Substitutions in an antibody Fv designed against a BolA family transcriptional regulator

Target, a BolA family transcriptional regulator from Pseudomonadota: MIKVSLQDRIVQGLRDIYTPLFLEVVNDSEQHRGHKGMEGRKMAVGKLETHFTITLVCDAFRNLTRIQRHRHFYDILSKILEKKTYSEIHALSLRLVSPEEFERNL

Starting Fv: VH: EVKLVESGGGLVQPGGSLKLSCAASGITFNNGFSSWVRQTPEKRLEWVAYIMQNDDDKYYPDTVKGRFTISRDNAKNSLYLQMSSLRSEDTAMYYCARDSPEEPFSFGLYVWGAGTTVTVSS VL: DIQMTQSPSSLSASLGGKVTITCKASQDIKNYLAWYQHKPGKGPRLLIQYASKLAPDIPSRFTGSGSGRDYSFSISNLEPEDIAIYYCLQYNDGPTFGGGTQLEIK

Structure prediction before any mutation:
């Protein structure tokens, strides 16, 4: 049986729902391991999946405010992930933009 | 036990400043939605600030924009509201709140403190 | 800004009875609506989110319904502890509360 990582589940779920023009999900938990914000969240040996940076570019964002994009995203993420699984996410850095905003580097 | 405790309220004159604090135990502010909500003497609830996991994701209604600043110190497990240029209409009970630790990203404010009173009066 | 019109502003009912409170939004809020109970000396208590989803540990005698701009909240089998102020909250965009409903039990 091949186990699907938390990162892979996030990628697949977001692709299925948003059909994005661009999606990048970066597990940067190791980059934060020694920072003060991560000091209480150090994990045992193995893959640490507590901090993600996500860029999501899709057409649906053209008609949404920044607040609406975040609420939509978190609602979708809560539907993608099991309750126990998303409680393991300690931090998300989100860039939720339209294709036009992405091309302008906004 | 999950608990939020507000402090820093008091009596202040118009034009003055206060900093409210909210200390958490049994829960953290570094995951999910955190907010300040006030209840006016007329018993209206008004949302006054929220902050998400990204410190740049701070939002305010026009009534307080430019005067109030929400912030978070994850090392102290605390949420803050810096208030300046206070007006009589800012008189209220101020609550800190955040979403459920068991259902992060659920969009509801499940966990609330008991509030701290701010009175703005000459 | 999305305005919420909550009715009635106060009401009185008998123990064991049923009451209904309504909120009307100034625009479609896509079921991003919550109901709160607020008692003196305590913070508000979340009862219902997403128009009809009961919050954890809330009794099923609390119900919510509605869609679009028009939402309803009901309490059946009224108990003395239900004396409180009730608020709707839309969170489709910058959150706004209804004006509140004071419930008394005679």
């Amino acid at each position: 049986m091949i186990k699907v990582s938390l990162q892979d589940r996030i990628v697949q779920g977001l692709r299925d729902i948003y059909t994005p023009l661009f999606l990048e999900v970066v597990n940067d938990s190791e980059q934060h391991r020694g920072h003060k914000g991560m000091e209480g969240r150090k994990m045992a040996v193995g893959k640490l999946e507590t901090h993600f940076t996500i860029t999501l570019v899709c057409d649906a964002f053209r008609n949404l405010t920044r607040i609406q994009r975040h609420r939509h995203f978190y609602d979708i993420l809560s539907k993608i992930l099991e309750k126990k699984t998303y409680s393991e996410i300690h931090a998300l850095s989100l860039r939720l933009v339209s294709p036009e905003e992405f091309e302008r580097n906004l | 036990e999950v608990k939020l405790v507000e402090s820093g309220g008091g009596l202040v004159q118009p034009g003055g400043s206060l900093k409210l604090s909210c200390a958490a135990s049994g829960i953290t502010f570094n995951n999910g939605f955190s907010s300040w909500v006030r209840q006016t003497p007329e018993k209206r609830l008004e949302w006054v600030a929220y902050i998400m996991q990204n410190d740049d994701d701070k939002y305010y209604p026009d009534t307080v924009k430019g005067r109030f600043t929400i912030s978070r110190d994850n090392a102290k497990n605390s949420l803050y509201l810096q208030m300046s240029s206070l007006r009589s209409e800012d008189t209220a009970m101020y609550y800190c709140a955040r979403d459920s630790p068991e259902e992060p990203f659920s969009f509801g404010l499940y966990v609330w403190g008991a509030g701290t009173t701010v009175t703005v009066s000459s | 800004d999305i305005q919420m019109t909550q009715s009635p502003s106060s009401l009185s009912a008998s123990l064991g009875g049923k009451v209904t409170i309504t909120c009307k939004a100034s625009q479609d809020i896509k079921n991003y609506l919550a109901w709160y109970q607020h008692k003196p000396g305590k913070g508000p208590r979340l009862l219902i989110q997403y128009a009809s989803k009961l919050a954890p540990d809330i009794p099923s005698r609390f119900t919510g319904s509605g869609s679009g701009r028009d939402y309803s909240f009901s309490i059946s089998n009224l108990e003395p502890e239900d004396i409180a102020i009730y608020y709707c909250l839309q969170y489709n965009d910058g959150p706004t509360f209804g004006g509140g409903t004071q419930l008394e039990i005679k």

All structures and binding changes described here came from a computational model, and none was measured. Binder residues are marked HC (heavy chain) or LC (light chain), and numbering is sequential along each chain.

Variant 1. Applied to the starting design, HC E103S was predicted to be neutral for binding. HC Glu103, in CDR-H3, had only grazed target Lys83 and Tyr86, and serine made no lasting contact. Nearby, HC Phe105 lost its packing against target Leu92. The glutamate had apparently contributed little in this pose, and the starting design remained the running best.

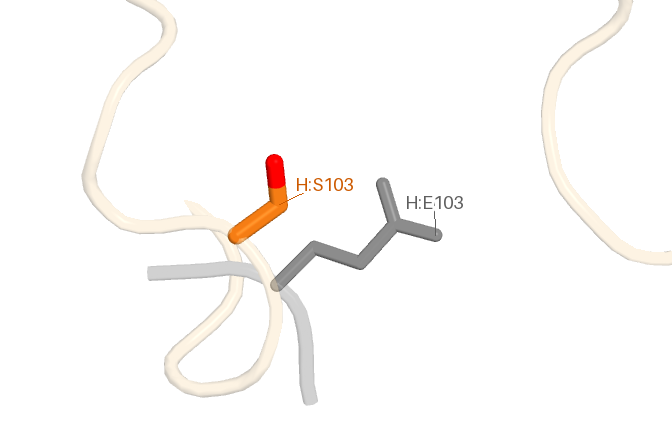
HC E103S, with the old binder laid onto the new pose and no target residue near enough to draw; in all close-ups the old side chain is gray, the new one orange and target residues blue. Each close-up shows one of several predicted models, with close polar atoms joined by dashes; the text counts only contacts that most of the models share.

Variant 2. The HC D56E form performed on a par with the running best in the model. Neither aspartate nor the longer glutamate at this CDR-H2 position made steady contact with the target, so an unchanged charge away from the contact surface probably mattered little. Elsewhere, LC Asn92 gained a hydrogen bond to target Gln68, while HC Phe105 left target Leu92. The substitution was not kept.

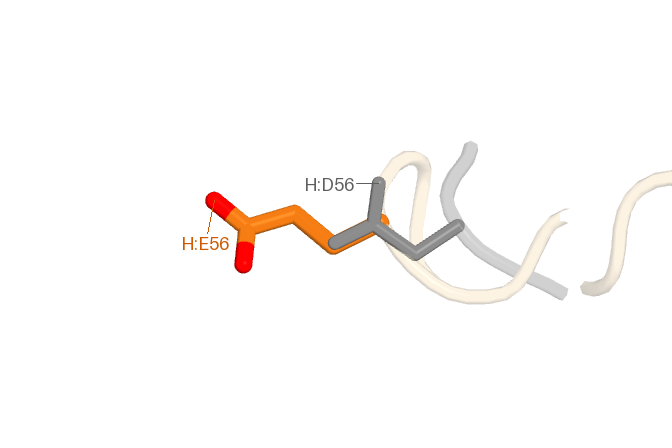
HC D56E, with no target residue close enough to be drawn.

Variant 3. With LC Y50N, the binder was predicted to bind about as tightly as before. This CDR-L2 tyrosine had no stable contact with the target, and the smaller asparagine formed none. The ring thus seemed dispensable at this stage, but its removal brought no benefit and the tyrosine was retained.

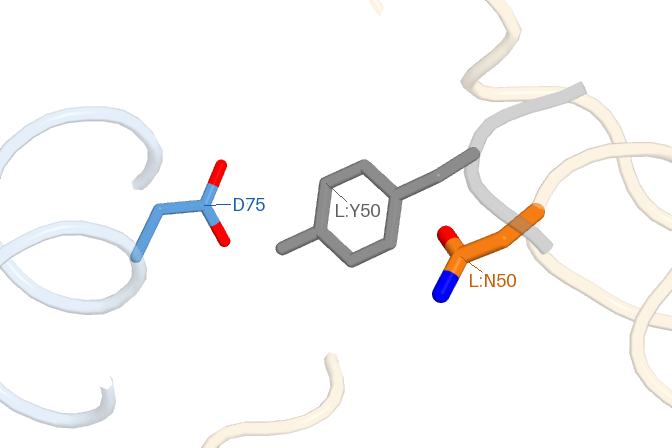
LC Y50N, shown with target Asp75.

Variant 4. For HC F33E, the predicted verdict was an improved binder. HC Phe33, in CDR-H1, had made no steady contact, whereas glutamate formed a salt bridge with target Arg71. HC Tyr50 also gained a hydrogen bond to that arginine. Arg71 projects from a helix and had already been in contact with HC Phe107 and the backbone of LC Tyr91, so the gain plausibly came from giving its positive charge an acidic partner. This variant became the running best.

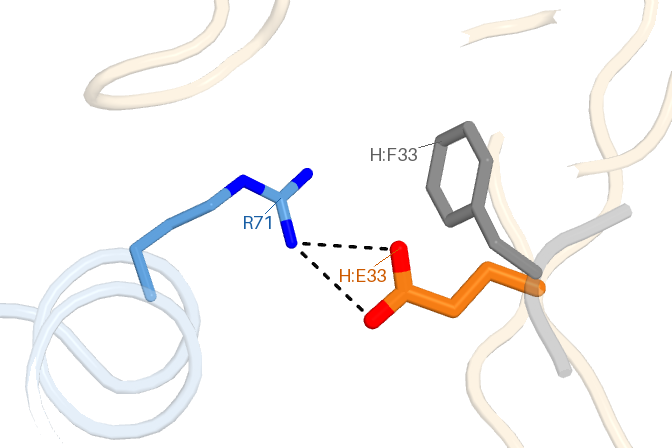
HC F33E and target Arg71, with the old binder laid onto the new pose.

Variant 5. Applied together, HC N31D and LC Y91G were predicted to leave binding about the same. In CDR-H1, HC Asp31 packed against target His90, which the asparagine had only brushed. In CDR-L3, glycine gave up the packing of the LC Tyr91 ring on target Arg71, and HC Phe107 lost its packing there too. The backbone hydrogen bond from LC position 91 to Arg71 survived, as it required no side chain. Gains and losses may have cancelled, or each may have been small. Neither substitution was carried forward.

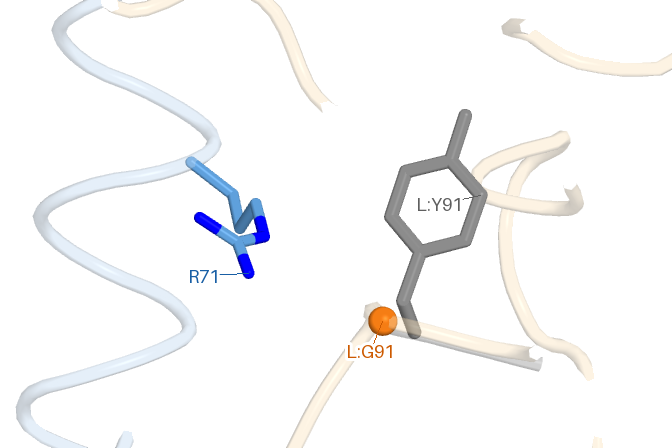
LC Y91G, shown with target Arg71.

Variant 6. The LC N92W form was predicted to outperform the running best. LC Asn92, in CDR-L3, had made only glancing contact with target Ile67, Gln68, Arg71 and His72. Tryptophan packed against target Leu64, Gln68 and Arg71, and the adjacent LC Asp93 gained a hydrogen bond to Gln68. A broad indole ring can cover both a leucine and the aliphatic stems of polar residues, and it probably filled space that asparagine had left open. The substitution was kept.

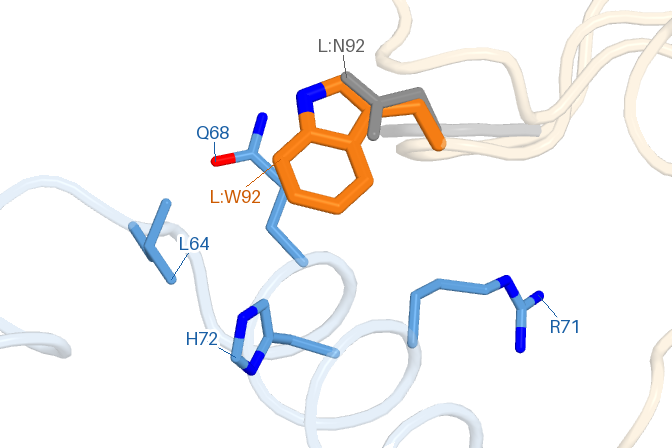
LC N92W, shown with target Leu64, Gln68, Arg71 and His72.

Variant 7. With HC N31Q, the modelled binding strength was essentially unchanged. The asparagine had lain just within reach of target His90, in a loop, and glutamine had no persistent contact. Losing so slight an interaction apparently cost little, and the running best stood.

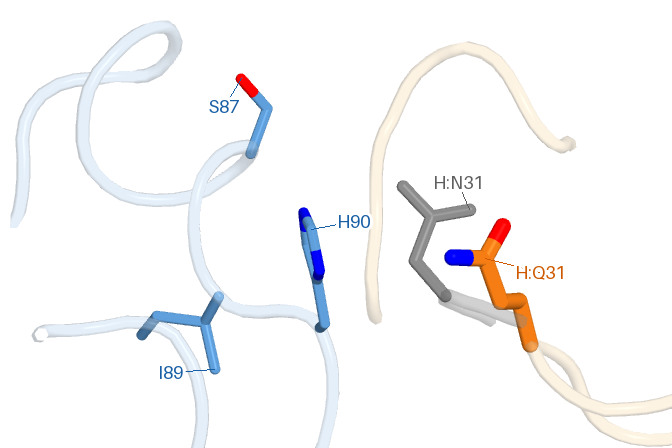
HC N31Q, shown with target Ser87, Ile89 and His90.

Variant 8. The combination of HC E102Y, HC F107Q and LC G94E was computed to be an improved binder. HC Glu102, in CDR-H3, had merely skimmed target Lys83. Tyrosine instead packed against target Tyr74, His90, Ala91 and Leu92 and hydrogen-bonded to the Leu92 backbone, spanning the surface between helix and strand. HC Gln107 preserved the phenylalanine's packing on target Arg71 and added Tyr74. LC Glu94 packed on target Ile67, which glycine had scarcely reached.

The tyrosine made the most extensive new contacts, and its ring and hydroxyl suited a nonpolar patch bordered by an accessible backbone. However, the substitutions were not tested separately, so none could be given the credit. All three were carried forward.

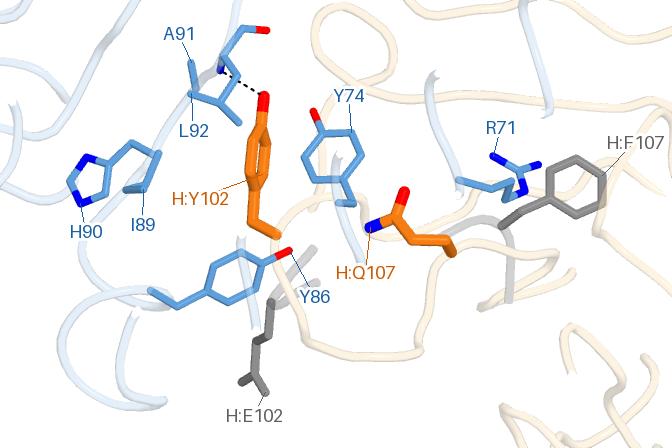
HC E102Y and HC F107Q with target Arg71, Tyr74, Tyr86, Ile89, His90, Ala91 and Leu92, the old binder laid onto the new pose.

Variant 9. HC F105S was predicted to be neutral for binding. Although HC Phe105 had packed on target Tyr74, Tyr86 and Leu92 in the starting design, it now only grazed target Asp75 and Ser78. Serine touched these and Tyr74 just as lightly. HC Glu103 gained a salt bridge with target Lys83, while HC Gln107 lost its packing on Tyr74. The ring seemed to contribute little in this arrangement of CDR-H3, but serine offered no advantage and was not kept.

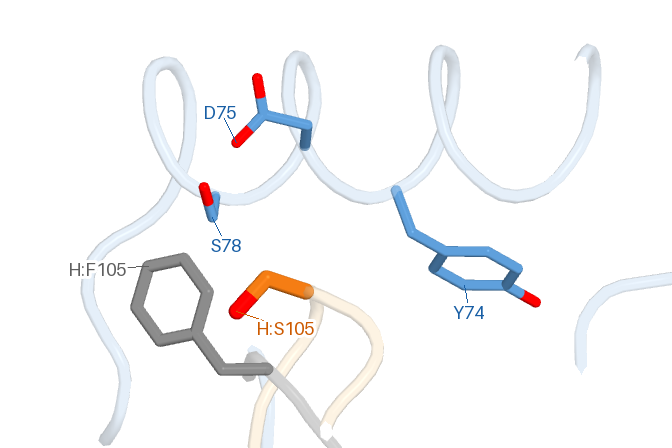
HC F105S, shown with target Tyr74, Asp75 and Ser78.

Variant 10. The form carrying HC F105R, HC Q107I and LC W92D performed far worse than the running best in the model. HC Arg105 gained packing on target Tyr74, but HC Ile107 was left with only a faint contact to target Arg71, where glutamine had packed on both residues. LC Asp92 packed against and hydrogen-bonded to target Gln68, yet lost the tryptophan's contacts with Leu64 and Arg71. LC Asp93 lost its own hydrogen bond to Gln68, and the pose shifted. Stripping packing from around Arg71 was a likely cause, in keeping with variant 6, although the share of each substitution was unresolved. All three were discarded.

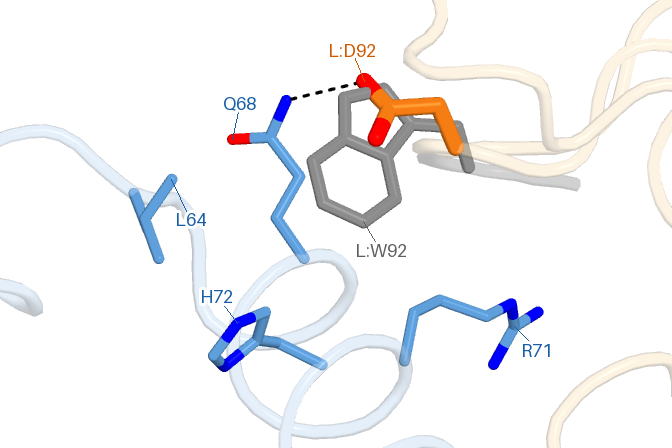
LC W92D, shown with target Leu64, Gln68, Arg71 and His72.

Variant 11. With HC Y50I and LC Y32N, the binder was predicted to bind far less tightly. HC Tyr50, in CDR-H2, had packed on target Ile67 and hydrogen-bonded to Arg71; isoleucine, shorter and without a hydroxyl, hardly reached either. LC Tyr32, in CDR-L1, had packed on Arg71 and hydrogen-bonded to its backbone, whereas asparagine made no steady contact.

The pose moved, HC Gln107 lost target Tyr74, and LC Trp92 lost Leu64 and Arg71. New hydrogen bonds from HC Asp57 to target His70 and from the LC Asp93 backbone to Arg71 did not compensate. One or both rings probably helped to hold the Fv against this helix, and both tyrosines were retained.

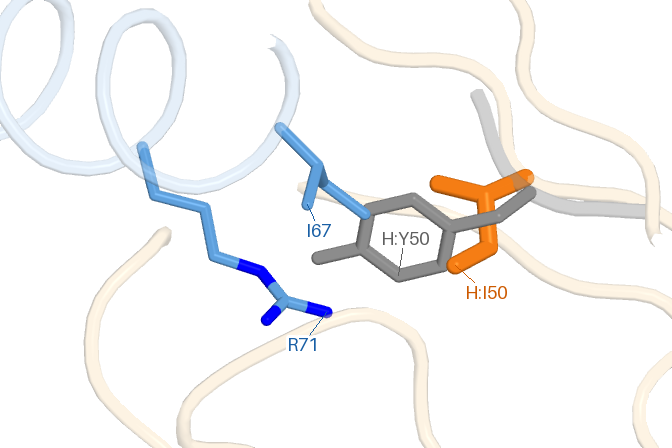
HC Y50I with target Ile67 and Arg71, the old binder laid onto the new pose.

Variant 12. For HC P101L with HC Y102W, the predicted verdict was an equivalent binder. HC Leu101 maintained the proline's packing on target Tyr74 but not its backbone hydrogen bond to Tyr86. HC Trp102 still packed on target Tyr74, Ala91 and Leu92 and extended to Leu77, Tyr86 and Ile89, while losing His90 and the hydrogen bond to the Leu92 backbone. HC Gln107 also left Tyr74. Wider hydrophobic coverage may have offset the lost hydrogen bonds. The running best was unchanged.

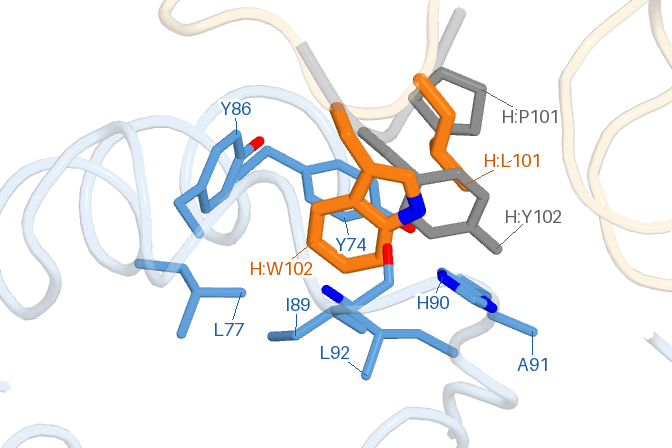
HC Y102W and HC P101L, shown with target Tyr74, Leu77, Tyr86, Ile89, His90, Ala91 and Leu92.

Variant 13. Applied together, HC E33F and LC Y32F were predicted to benefit binding. Reverting HC position 33 removed the salt bridge gained in variant 4, but HC Asp99 in CDR-H3 now paired with target Arg71, and the restored phenylalanine packed on target His70. LC Phe32 lost the tyrosine's hydrogen bond to the Arg71 backbone but kept the packing and added contact with target Asp75. LC Tyr50, idle in variant 3, now packed on and hydrogen-bonded to Asp75.

Arg71 therefore still had an acidic partner, which may explain why the glutamate could be spared while the interface widened. The individual effects were not separated, and the pair entered the running best.

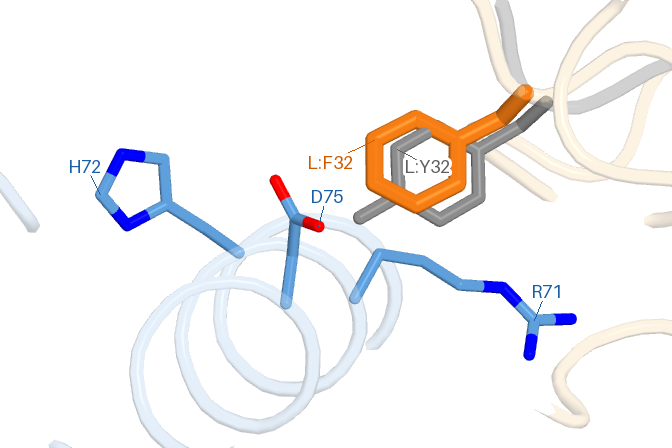
LC Y32F, shown with target Arg71, His72 and Asp75.

Variant 14. The form with LC F32Y and LC P95S was predicted to perform worse than the running best. LC Tyr32 still packed on target Arg71 and exchanged packing on Asp75 for a hydrogen bond. LC Ser95 brushed Arg71, whereas the CDR-L3 proline had made no steady contact. HC Phe33 gained packing on target Ile67, but HC Met52 lost Arg66 and Ile67, and HC Gln53 traded its hydrogen bond to the target Leu92 backbone for one to His70. Either the added hydroxyl or a more flexible CDR-L3 might have unsettled the heavy-chain contacts; the contacts did not reveal which. Neither substitution was kept.

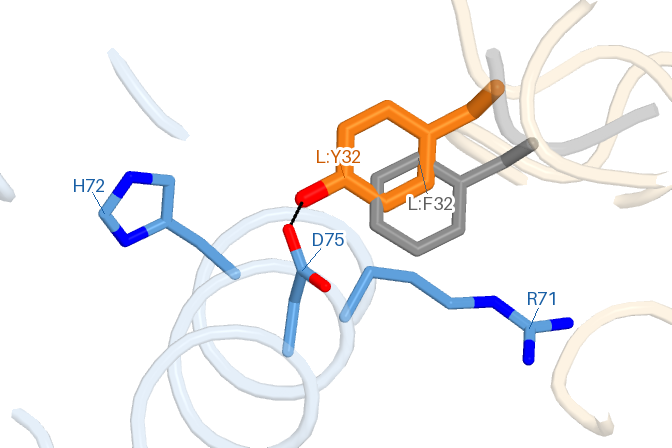
LC F32Y, shown with target Arg71, His72 and Asp75.

Variant 15. With HC N31Q, now in a different background, the binder was expected to bind about as tightly as the running best. HC Asn31 had come to pack on target Ala91, which glutamine touched only lightly. As in variant 7, the position appeared tolerant, and the asparagine stayed.

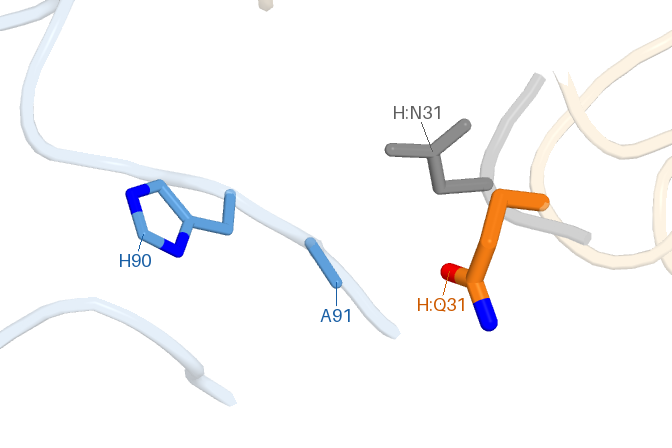
HC N31Q, shown with target His90 and Ala91.

The best design overall was variant 13, which was predicted to bind far better than the starting Fv and had a confidently modelled interface. It carried HC E102Y, HC F107Q, LC Y32F, LC N92W and LC G94E, with HC position 33 back at its original phenylalanine.

Final Fv: VH: EVKLVESGGGLVQPGGSLKLSCAASGITFNNGFSSWVRQTPEKRLEWVAYIMQNDDDKYYPDTVKGRFTISRDNAKNSLYLQMSSLRSEDTAMYYCARDSPYEPFSQGLYVWGAGTTVTVSS VL: DIQMTQSPSSLSASLGGKVTITCKASQDIKNFLAWYQHKPGKGPRLLIQYASKLAPDIPSRFTGSGSGRDYSFSISNLEPEDIAIYYCLQYWDEPTFGGGTQLEIK

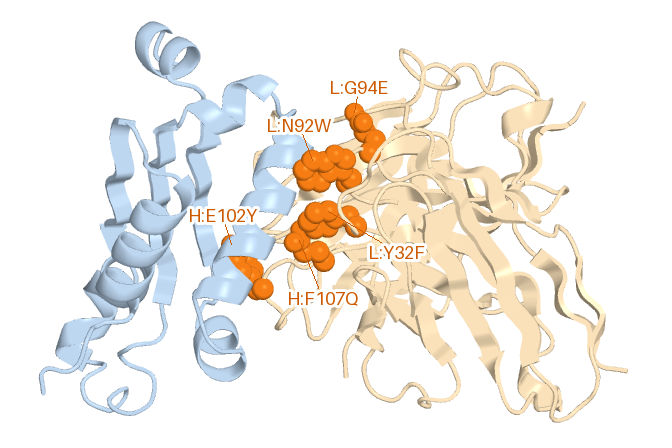
The final complex, with the target in pale blue, the binder in pale orange and the side chains that differ from the start as orange spheres.

The predictions favored a binder centered on target Arg71, with an acidic partner for its charge and close packing around its side chain. The acid came from HC Glu33 or, in the final design, HC Asp99. LC Trp92, LC Phe32, LC Tyr91 and HC Gln107 supplied the packing, and HC Tyr50 a hydrogen bond. Tryptophan at LC position 92, which also reached target Leu64 and Gln68, was an individually tested gain that persisted to the end.

A second favored feature was a large aromatic side chain at HC position 102, lying between target Tyr74 and the strand at Ala91 and Leu92. Tyrosine and tryptophan both fitted there, though neither was tested alone. Around these sites, the best model covered target Ile67 with HC Tyr50, Met52 and Tyr59 and LC Glu94, and His70 with HC Phe33 and Met52. It also paired target Arg66 with HC Asp57, and offered hydrogen bonds to Thr65 and Gln68 from LC Asp93 and to Asp75 from LC Tyr50.

The substitutions tried at HC positions 31, 56 and 103, and serine at HC position 105, made little predicted difference. The predictions disfavored combinations that replaced the rings at LC position 92, or at HC position 50 and LC position 32, with smaller side chains, as well as the pairing of LC Tyr32 with LC Ser95. In each of those cases, new hydrogen bonds did not make up for the accompanying loss of packing.